# Designing a Minibinder Against a DUF7674 Domain-Containing Protein, Step by Step

The target is a DUF7674 domain-containing protein from Alteromonadales: MSKIVIRRFLKDITQHFPEAVPLMEQHEKWAYTSRFEAFSELTNQAFNSGDIDKAIAYLNYMSDKFESASGIEAEYIDVYYVEHLFFSCTTQGIDLGWSLVPKNLQQLYINFHGLAPNKKL

The parent, meaning the best design so far, begins as this 69-residue minibinder: MTELEKAYELVKGMSIAELRVQIAEFKAEGNKEQAEHGNSDDTSVLFIITEMVKIAERVLAKRKREAAQ

Computed backbone of the complex, before any changes:
């Protein structure tokens, strides 16, 4: 059941990373895509603040989840996490963060955006 | 016209005050859908309502930036 799968995924994120809760709770409990995107925003905040250890932890968690993901889980990682990486990032945050992104997630990013975030024209 | 295109057309000309009211109304629709169909595995209506809220919030953020300049 896809609804239960996403609720479990959101719960698992908050259990691993309790600091995600304040951002996720800005959205209604039924707003699954917005709550999932909040974790992408948390990752972007780590890039901008230079918190490399947190950025790596968030990215490796999602990279590992993607390797074992079901259809709906893979869709959420692709569309509601990876697509939104770097949306709120400074130039320094982008330059720091891109090299930290695991290869499987980098591929999803490039498949959607067409290029790496630091190659903008 | 899709539901999301209709939502954008609805909100694109609204003031900050009108946008706050519209966002509250979209959220109330989501709360009602959750209360009435929360046990359903189908997320398609909640997904659309979530996207309508996102559209309205993006327009609100744009209006706030315009007002701050």

All structures and effects here are computed from modelled interfaces; none has been measured in an experiment.

## Step 1: Phe47 and Lys64

Problem: Phe47 sits on the binder's helix 3, as does Lys64. What do F47H and K64E do together?

Solution: The pair is predicted to be neutral, so the parent stays. Phe47 packs against the target's Thr33; His47 only grazes Thr33 and Tyr80. Residue 64 has no steady target contact either way. His keeps an aromatic ring, which may be why so little changes.

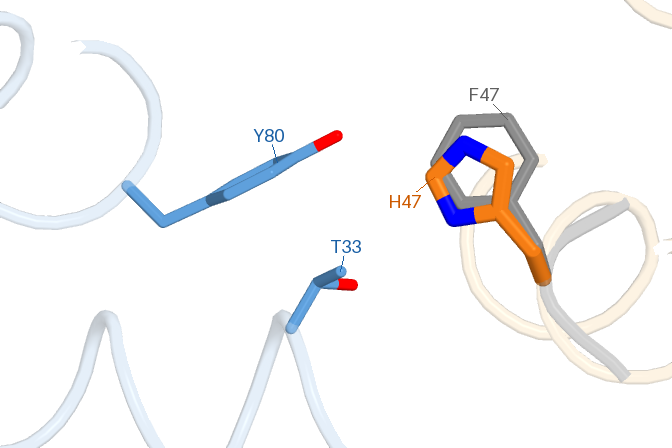
F47H near the target's Thr33 and Tyr80, with the old side chain gray, the new one orange and the target's residues blue. In every panel, a dashed line is a polar contact in that particular model; the text counts only contacts that most of the models share.

## Step 2: Gln34 and Phe47

Problem: What if helix 2 takes Q34K while helix 3 takes F47V?

Solution: Together these mutations are predicted to be strongly deleterious, and the parent is kept. The model no longer settles on a reliable binding pose. In the parent, Gln34 packs on the target's Trp30 and Phe47 on Thr33. Val has no ring and covers less surface, a likely part of the loss, though Q34K may share the blame.

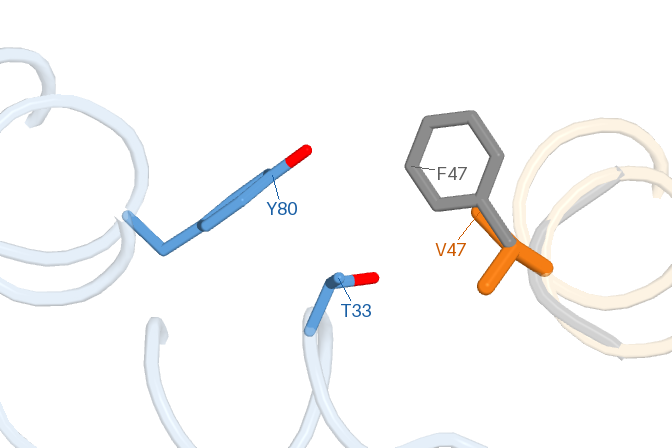
F47V placed on the parent's pose, beside the target's Thr33 and Tyr80.

## Step 3: Glu51 and Lys54

Problem: Two charged neighbours on helix 3 are replaced through E51S and K54L. Can the interface spare them?

Solution: Binding is predicted to diminish sharply; the parent is unchanged. Glu51 hydrogen-bonds to the target's Thr33. Lys54 does too, while packing on Thr33 and Ser34 and forming a salt bridge with Glu37. Leu cannot carry the charge that pairs with Glu37, which probably matters, but the two mutations are not separated.

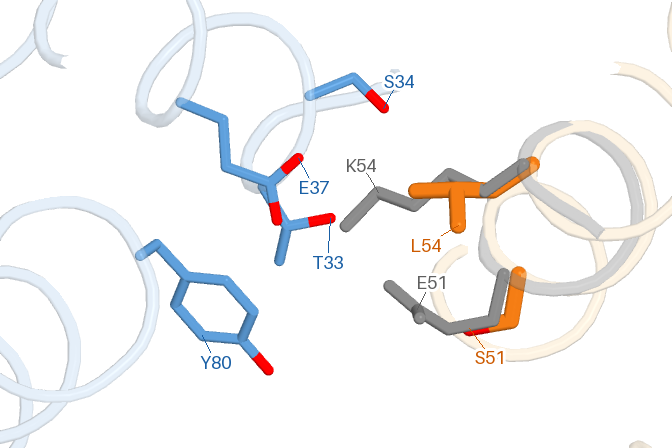
K54L and E51S placed on the parent's pose, beside the target's Thr33, Ser34, Glu37 and Tyr80.

## Step 4: Lys27, Gly30 and Asp41

Problem: K27D and G30A fall on helix 2, and D41W in the loop that follows. How does the trio fare?

Solution: It is expected to hurt badly, so the parent remains. Lys27 forms a salt bridge with the target's Glu28, Gly30 lightly touches Trp30, and Asp41 packs on Met1 and hydrogen-bonds to the backbone of Ser2 and Lys3. K27D probably sets like charges against each other at Glu28. The share owed to each mutation is unknown.

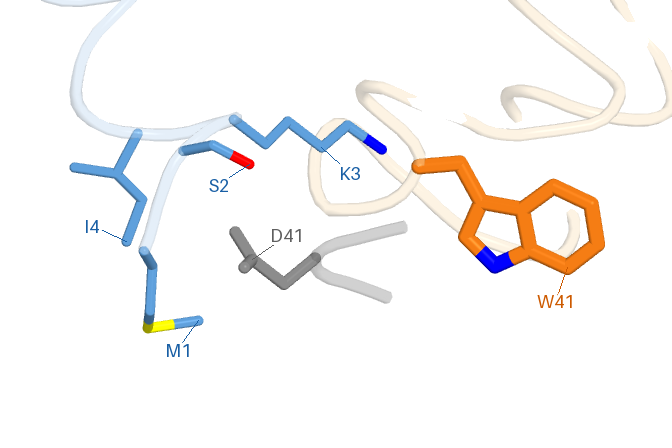
D41W placed on the parent's pose, beside the target's Met1, Ser2, Lys3 and Ile4.

## Step 5: Asp41, Thr50 and Lys54

Problem: D41N is a subtle loop mutation; T50K and K54E on helix 3 are less so. What does the combination do?

Solution: The modelled interface deteriorates severely, and the parent holds. Thr50 packs on the target's Ala31 in the parent, while Asp41 and Lys54 make the contacts already described. K54E likely swaps attraction to Glu37 for repulsion, though any of the three could contribute.

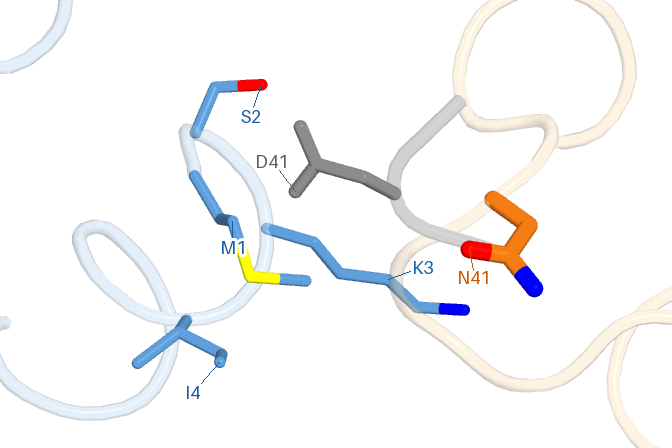
D41N placed on the parent's pose, beside the target's Met1, Ser2, Lys3 and Ile4.

## Step 6: Asn31, Asp41 and Lys54

Problem: Next come N31H on helix 2, D41M in the loop and K54H on helix 3. Do these side chains suit the site?

Solution: They are predicted to be highly deleterious as a set; the parent stands. Asn31 hydrogen-bonds to the target's Trp30, a contact no longer reliably modelled. Met at 41 removes a negative charge near Lys3, a plausible cost alongside the loss of Lys54.

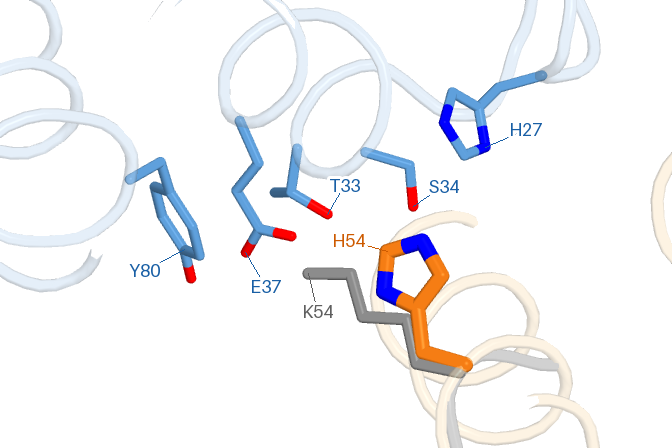
K54H placed on the parent's pose, beside the target's His27, Thr33, Ser34, Glu37 and Tyr80.

## Step 7: Asn31, Glu33 and Thr43

Problem: N31T and E33H lie on helix 2, and T43A at the start of helix 3. What is their joint effect?

Solution: This set is predicted to boost binding, and it becomes the new parent. Thr31 keeps the hydrogen bond to the target's Trp30, and residue 33 has no steady contact before or after. Thr43 packed on Lys3 and Tyr32; Ala43 packs on Met1 and Tyr32 and gains a backbone-to-backbone hydrogen bond with Met1. Gln34 now hydrogen-bonds to Lys3, and Asp41 reaches Ile4, while Gly38's backbone bond to Lys3 disappears. The smaller Ala may let the chains sit closer, but the gain belongs to the set.

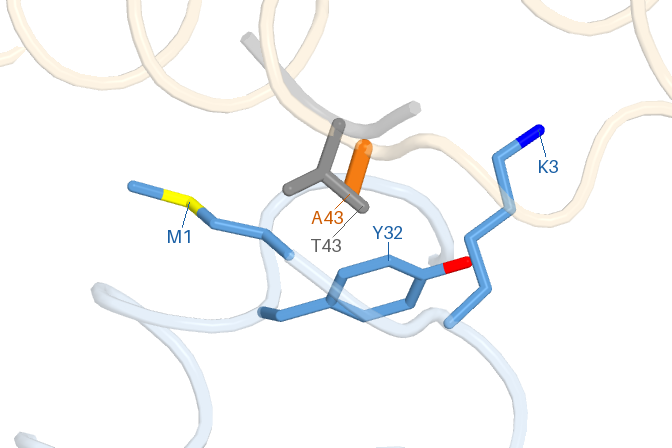
T43A beside the target's Met1, Lys3 and Tyr32.

## Step 8: Phe47 and Glu51

Problem: In the new parent, Phe47 packs on the target's Met1 and Thr33. What follows from F47N with E51A?

Solution: A large loss is predicted, and the parent is retained. Asn47 finds a hydrogen bond to Tyr76 but gives up the packing on Met1 and Thr33. Ala51 touches nothing steadily, so Glu51's hydrogen bond to Thr33 is gone. One new polar contact probably cannot replace the lost ring and the lost bond.

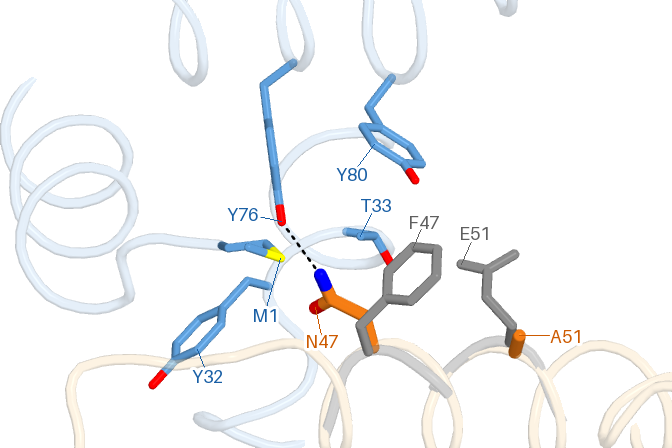
F47N and E51A beside the target's Met1, Tyr32, Thr33, Tyr76 and Tyr80.

## Step 9: Gln34 and Ala43

Problem: Q34H alters helix 2 and A43E the start of helix 3. Is a charge at 43 tolerated?

Solution: The pair is expected to hurt greatly, leaving the parent in place. His34 still packs on the target's Trp30 but loses the hydrogen bond to Lys3. Glu43 packs on Lys3 and Tyr32, yet its contacts with Met1 vanish, and Asp41 loses hydrogen bonds to Ser2, Lys3 and Ile4. This weakened grip on the target's first residues likely outweighs what Glu43 gains.

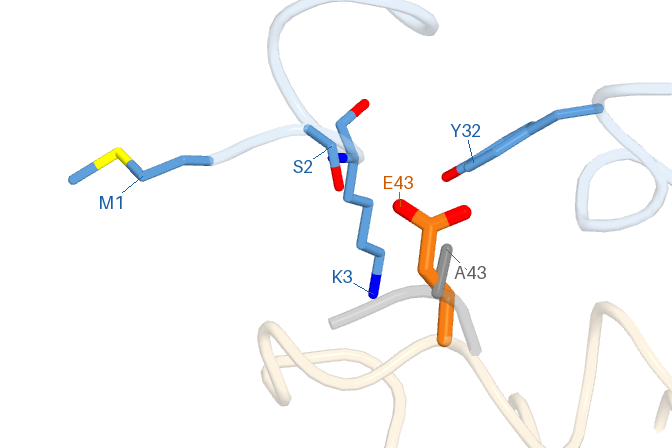
A43E beside the target's Met1, Ser2, Lys3 and Tyr32.

## Step 10: Lys27 and Gly30

Problem: Helix 2 receives K27V and G30A. Does it gain from two nonpolar side chains?

Solution: No: the prediction is strongly deleterious, and the parent carries on. Both residues make only light contacts here, Lys27 with the target's Glu28 and Trp30, and Gly30 with Trp30. Val removes a positive charge near Glu28, which may contribute, but such slight contacts do not fully explain so large a drop.

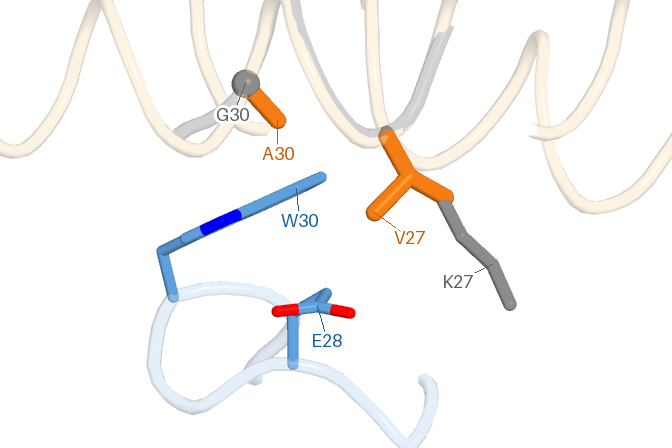
K27V and G30A placed on the parent's pose, beside the target's Glu28 and Trp30.

## Step 11: Gly30 and Ser44

Problem: G30A appears again, now with S44D on helix 3. What changes?

Solution: Binding is again predicted to fall steeply, with no dependable pose, and the parent stays. Gly30 brushes the target's Trp30 and Ser44 brushes Met1. Even a methyl group at 30 may crowd Trp30, although S44D also adds a charge beside nonpolar Met1.

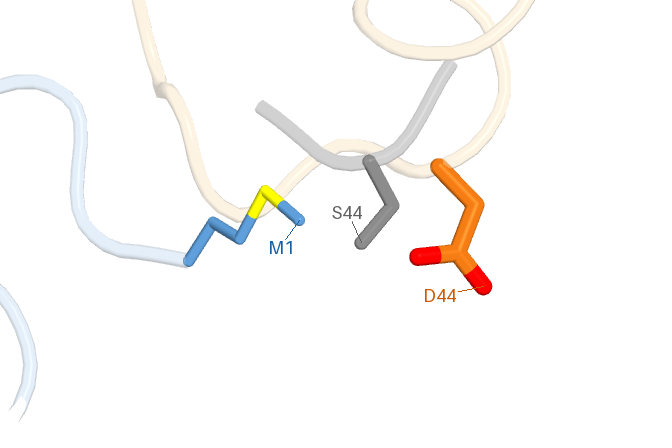
S44D placed on the parent's pose, beside the target's Met1.

## Step 12: Gly30 and Leu46

Problem: G30N and L46F both face the target's Trp30. Would more bulk there help?

Solution: It is predicted to be severely deleterious, and the parent is kept. Leu46 packs on Trp30, with Gly30 touching it lightly. Both replacements are larger, so crowding is a reasonable inference, without saying which matters more.

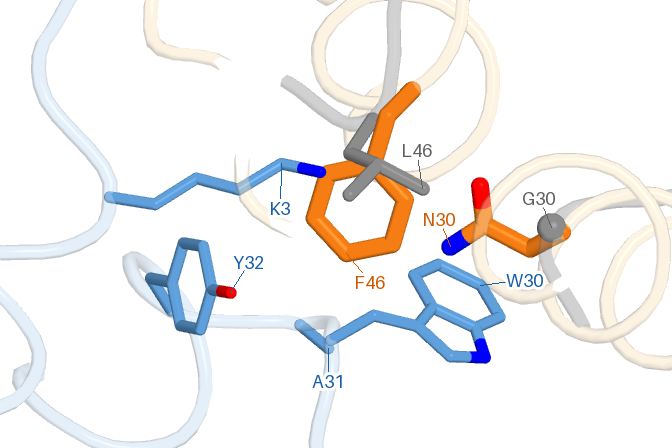
L46F and G30N placed on the parent's pose, beside the target's Lys3, Trp30, Ala31 and Tyr32.

## Step 13: Phe47 and Lys64, revisited

Problem: F47H and K64E return, this time on the parent from step 7. Does the changed background matter?

Solution: The modelled interface improves, and this design becomes the parent. His47 packs on the target's Met1 but loses Thr33, and residue 64 still has no steady contact. These contacts do not explain the gain; they show only that the same pair can score differently in another background.

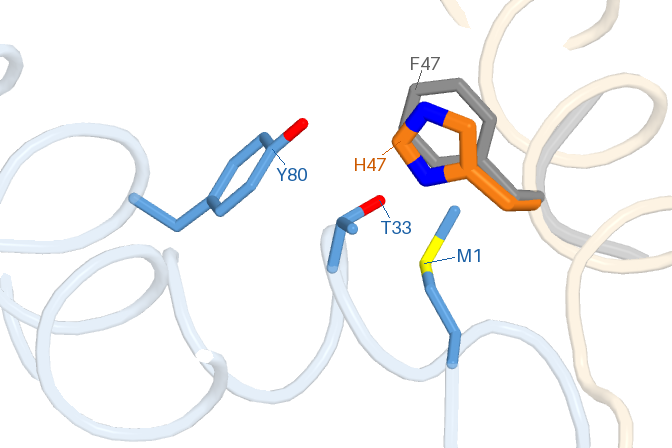
F47H beside the target's Met1, Thr33 and Tyr80.

## Step 14: Asp41 and Lys54

Problem: D41T and K54Q swap two charged residues for uncharged polar ones. Is polarity enough?

Solution: Apparently not: a large loss is predicted, and the parent remains. Asp41 hydrogen-bonds to the target's Ser2 and to the backbone of Lys3 and Ile4; Lys54 pairs with Glu37. Neither Thr nor Gln carries a charge, which probably weakens both anchors.

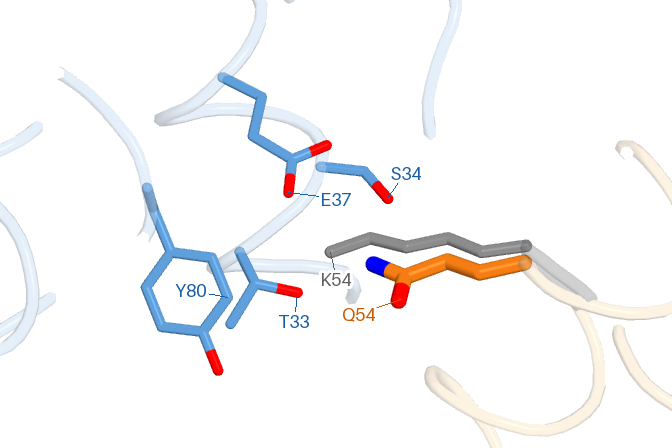
K54Q placed on the parent's pose, beside the target's Thr33, Ser34, Glu37 and Tyr80.

## Step 15: Ser40 and Thr50

Problem: S40T is a small loop mutation, T50R a large one on helix 3. Can the site absorb them?

Solution: Together they are expected to hurt severely; the parent is unchanged. Ser40's backbone hydrogen-bonds to the target's Lys3, and Thr50 packs on Ala31. A long, charged Arg likely suits the small, nonpolar Ala31 poorly, though S40T is not cleared.

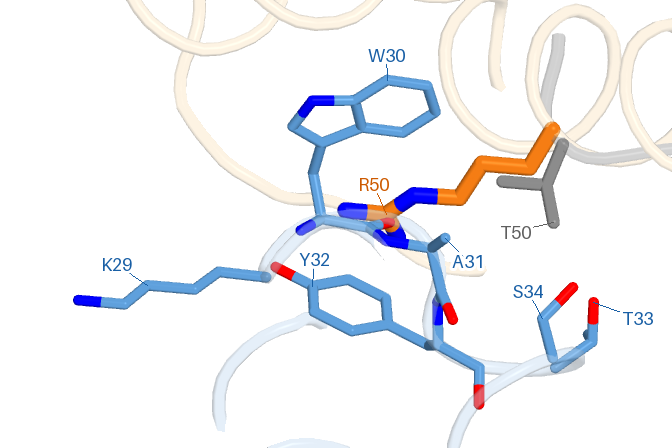
T50R placed on the parent's pose, beside the target's Lys29, Trp30, Ala31, Tyr32, Thr33 and Ser34.

## Step 16: Asp42 and Leu46

Problem: D42E keeps its charge in the loop, while L46H brings a polar ring to helix 3. What is the result?

Solution: The prediction is strongly deleterious, so the parent holds. Asp42 makes only slight contact with the target's Met1 and Lys3, whereas Leu46 packs on Trp30. Replacing a nonpolar side chain there with a polar one is the likelier cost.

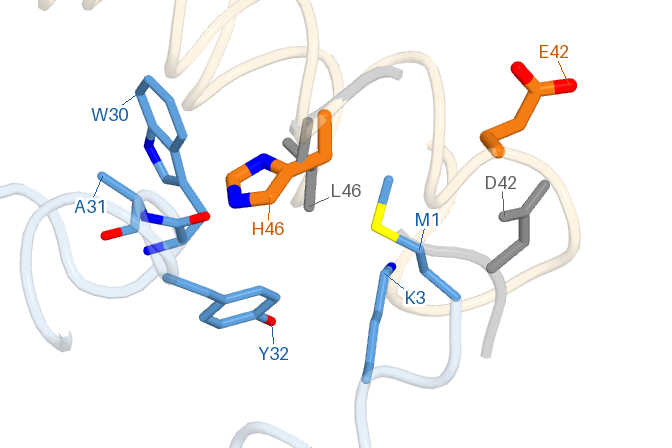
L46H and D42E placed on the parent's pose, beside the target's Met1, Lys3, Trp30, Ala31 and Tyr32.

## Step 17: Ala43 and Thr50

Problem: A43S and T50S are among the gentlest mutations so far. Do they pass unnoticed?

Solution: Far from it: binding is predicted to diminish greatly, and the parent stays. Ser43 just skims the target's Lys3, losing Met1 and Tyr32, while Ser50 still packs on Ala31 and adds Trp30. Gln34, His37 and Ser40 lose their hydrogen bonds to Lys3. Arg58 gains a salt bridge with Glu37, but this probably does not repay the losses around Met1 and Lys3.

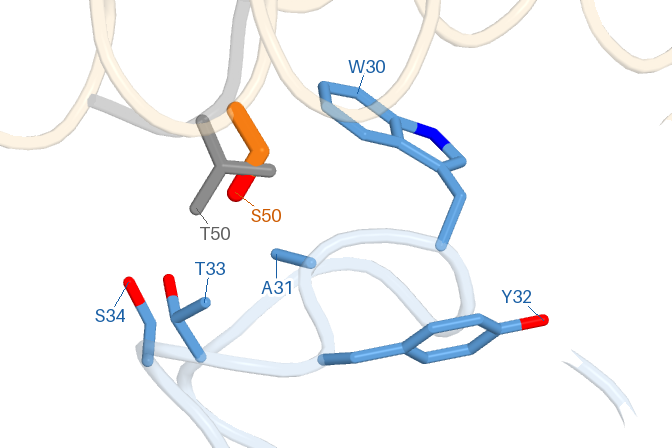
T50S beside the target's Trp30, Ala31, Tyr32, Thr33 and Ser34.

## Step 18: Gln34 and Ala43

Problem: Q34D puts a negative charge on helix 2, and A43Y a large aromatic ring on helix 3. How do they do together?

Solution: The pair is predicted to be beneficial and becomes the parent. Asp34 still packs on the target's Trp30 but loses the hydrogen bond to Lys3. Tyr43 keeps the backbone bond with Met1, packs on Met1, Lys3 and Tyr32, and hydrogen-bonds to the backbone of Trp30 and Tyr32. His47 also gains a hydrogen bond to Tyr80. Tyr's size and polar hydroxyl group probably account for much of this.

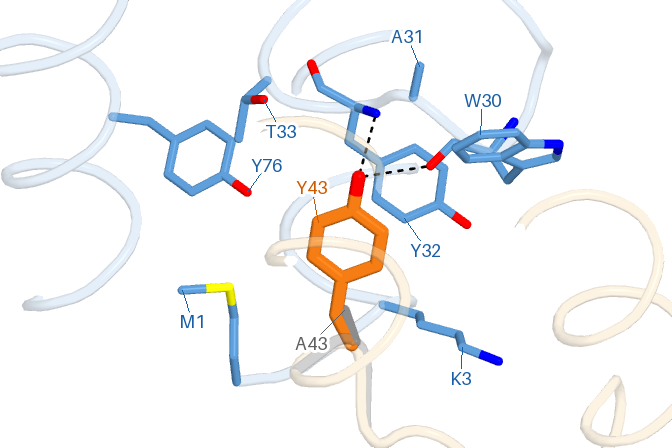
A43Y beside the target's Met1, Lys3, Trp30, Ala31, Tyr32, Thr33 and Tyr76.

## What this target wants from a binder

The last parent is the best design overall, predicted to be far better than the starting one: MTELEKAYELVKGMSIAELRVQIAEFKAEGTKHDAEHGNSDDYSVLHIITEMVKIAERVLAKREREAAQ

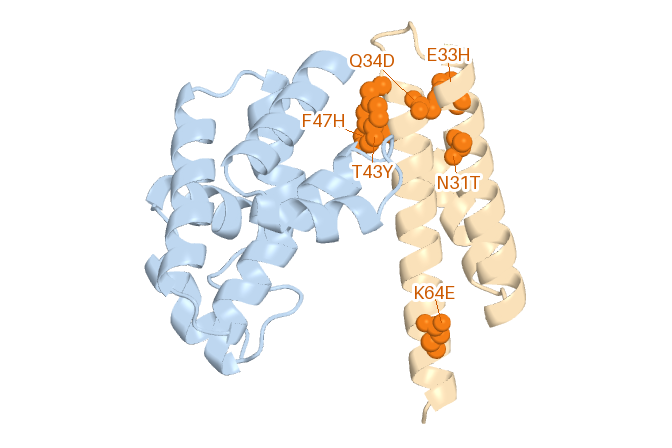
The whole final complex, with the target pale blue, the binder pale orange and the side chains that differ from the start shown as orange spheres.

The predictions favor a binder that holds the target's first residues and its Trp30 to Glu37 stretch at once. Because every step combined mutations, these lessons remain tentative.

At 54, keep Lys: it pairs with the target's Glu37, and Leu, Glu, His and Gln all came with large losses. At 41, keep Asp for Ser2, Lys3 and Ile4; Trp, Asn, Met and Thr all fared badly. At 51, Glu bonds to Thr33, and neither Ser nor Ala does well.

Around Trp30 and Ala31, favor Leu46 and Thr50, and leave Gly30 bare. Keep Lys27 opposite Glu28. Thr31 retains the bond to Trp30.

Position 43 rewards Tyr, and Ala also serves, while Glu and Ser appear in losing pairs. At 34, Asp works alongside Tyr43, but its own effect is unresolved. At 47, His is neutral or favorable depending on background; avoid Val and Asn. Above all, avoid removing charges that have partners, or adding bulk beside Trp30.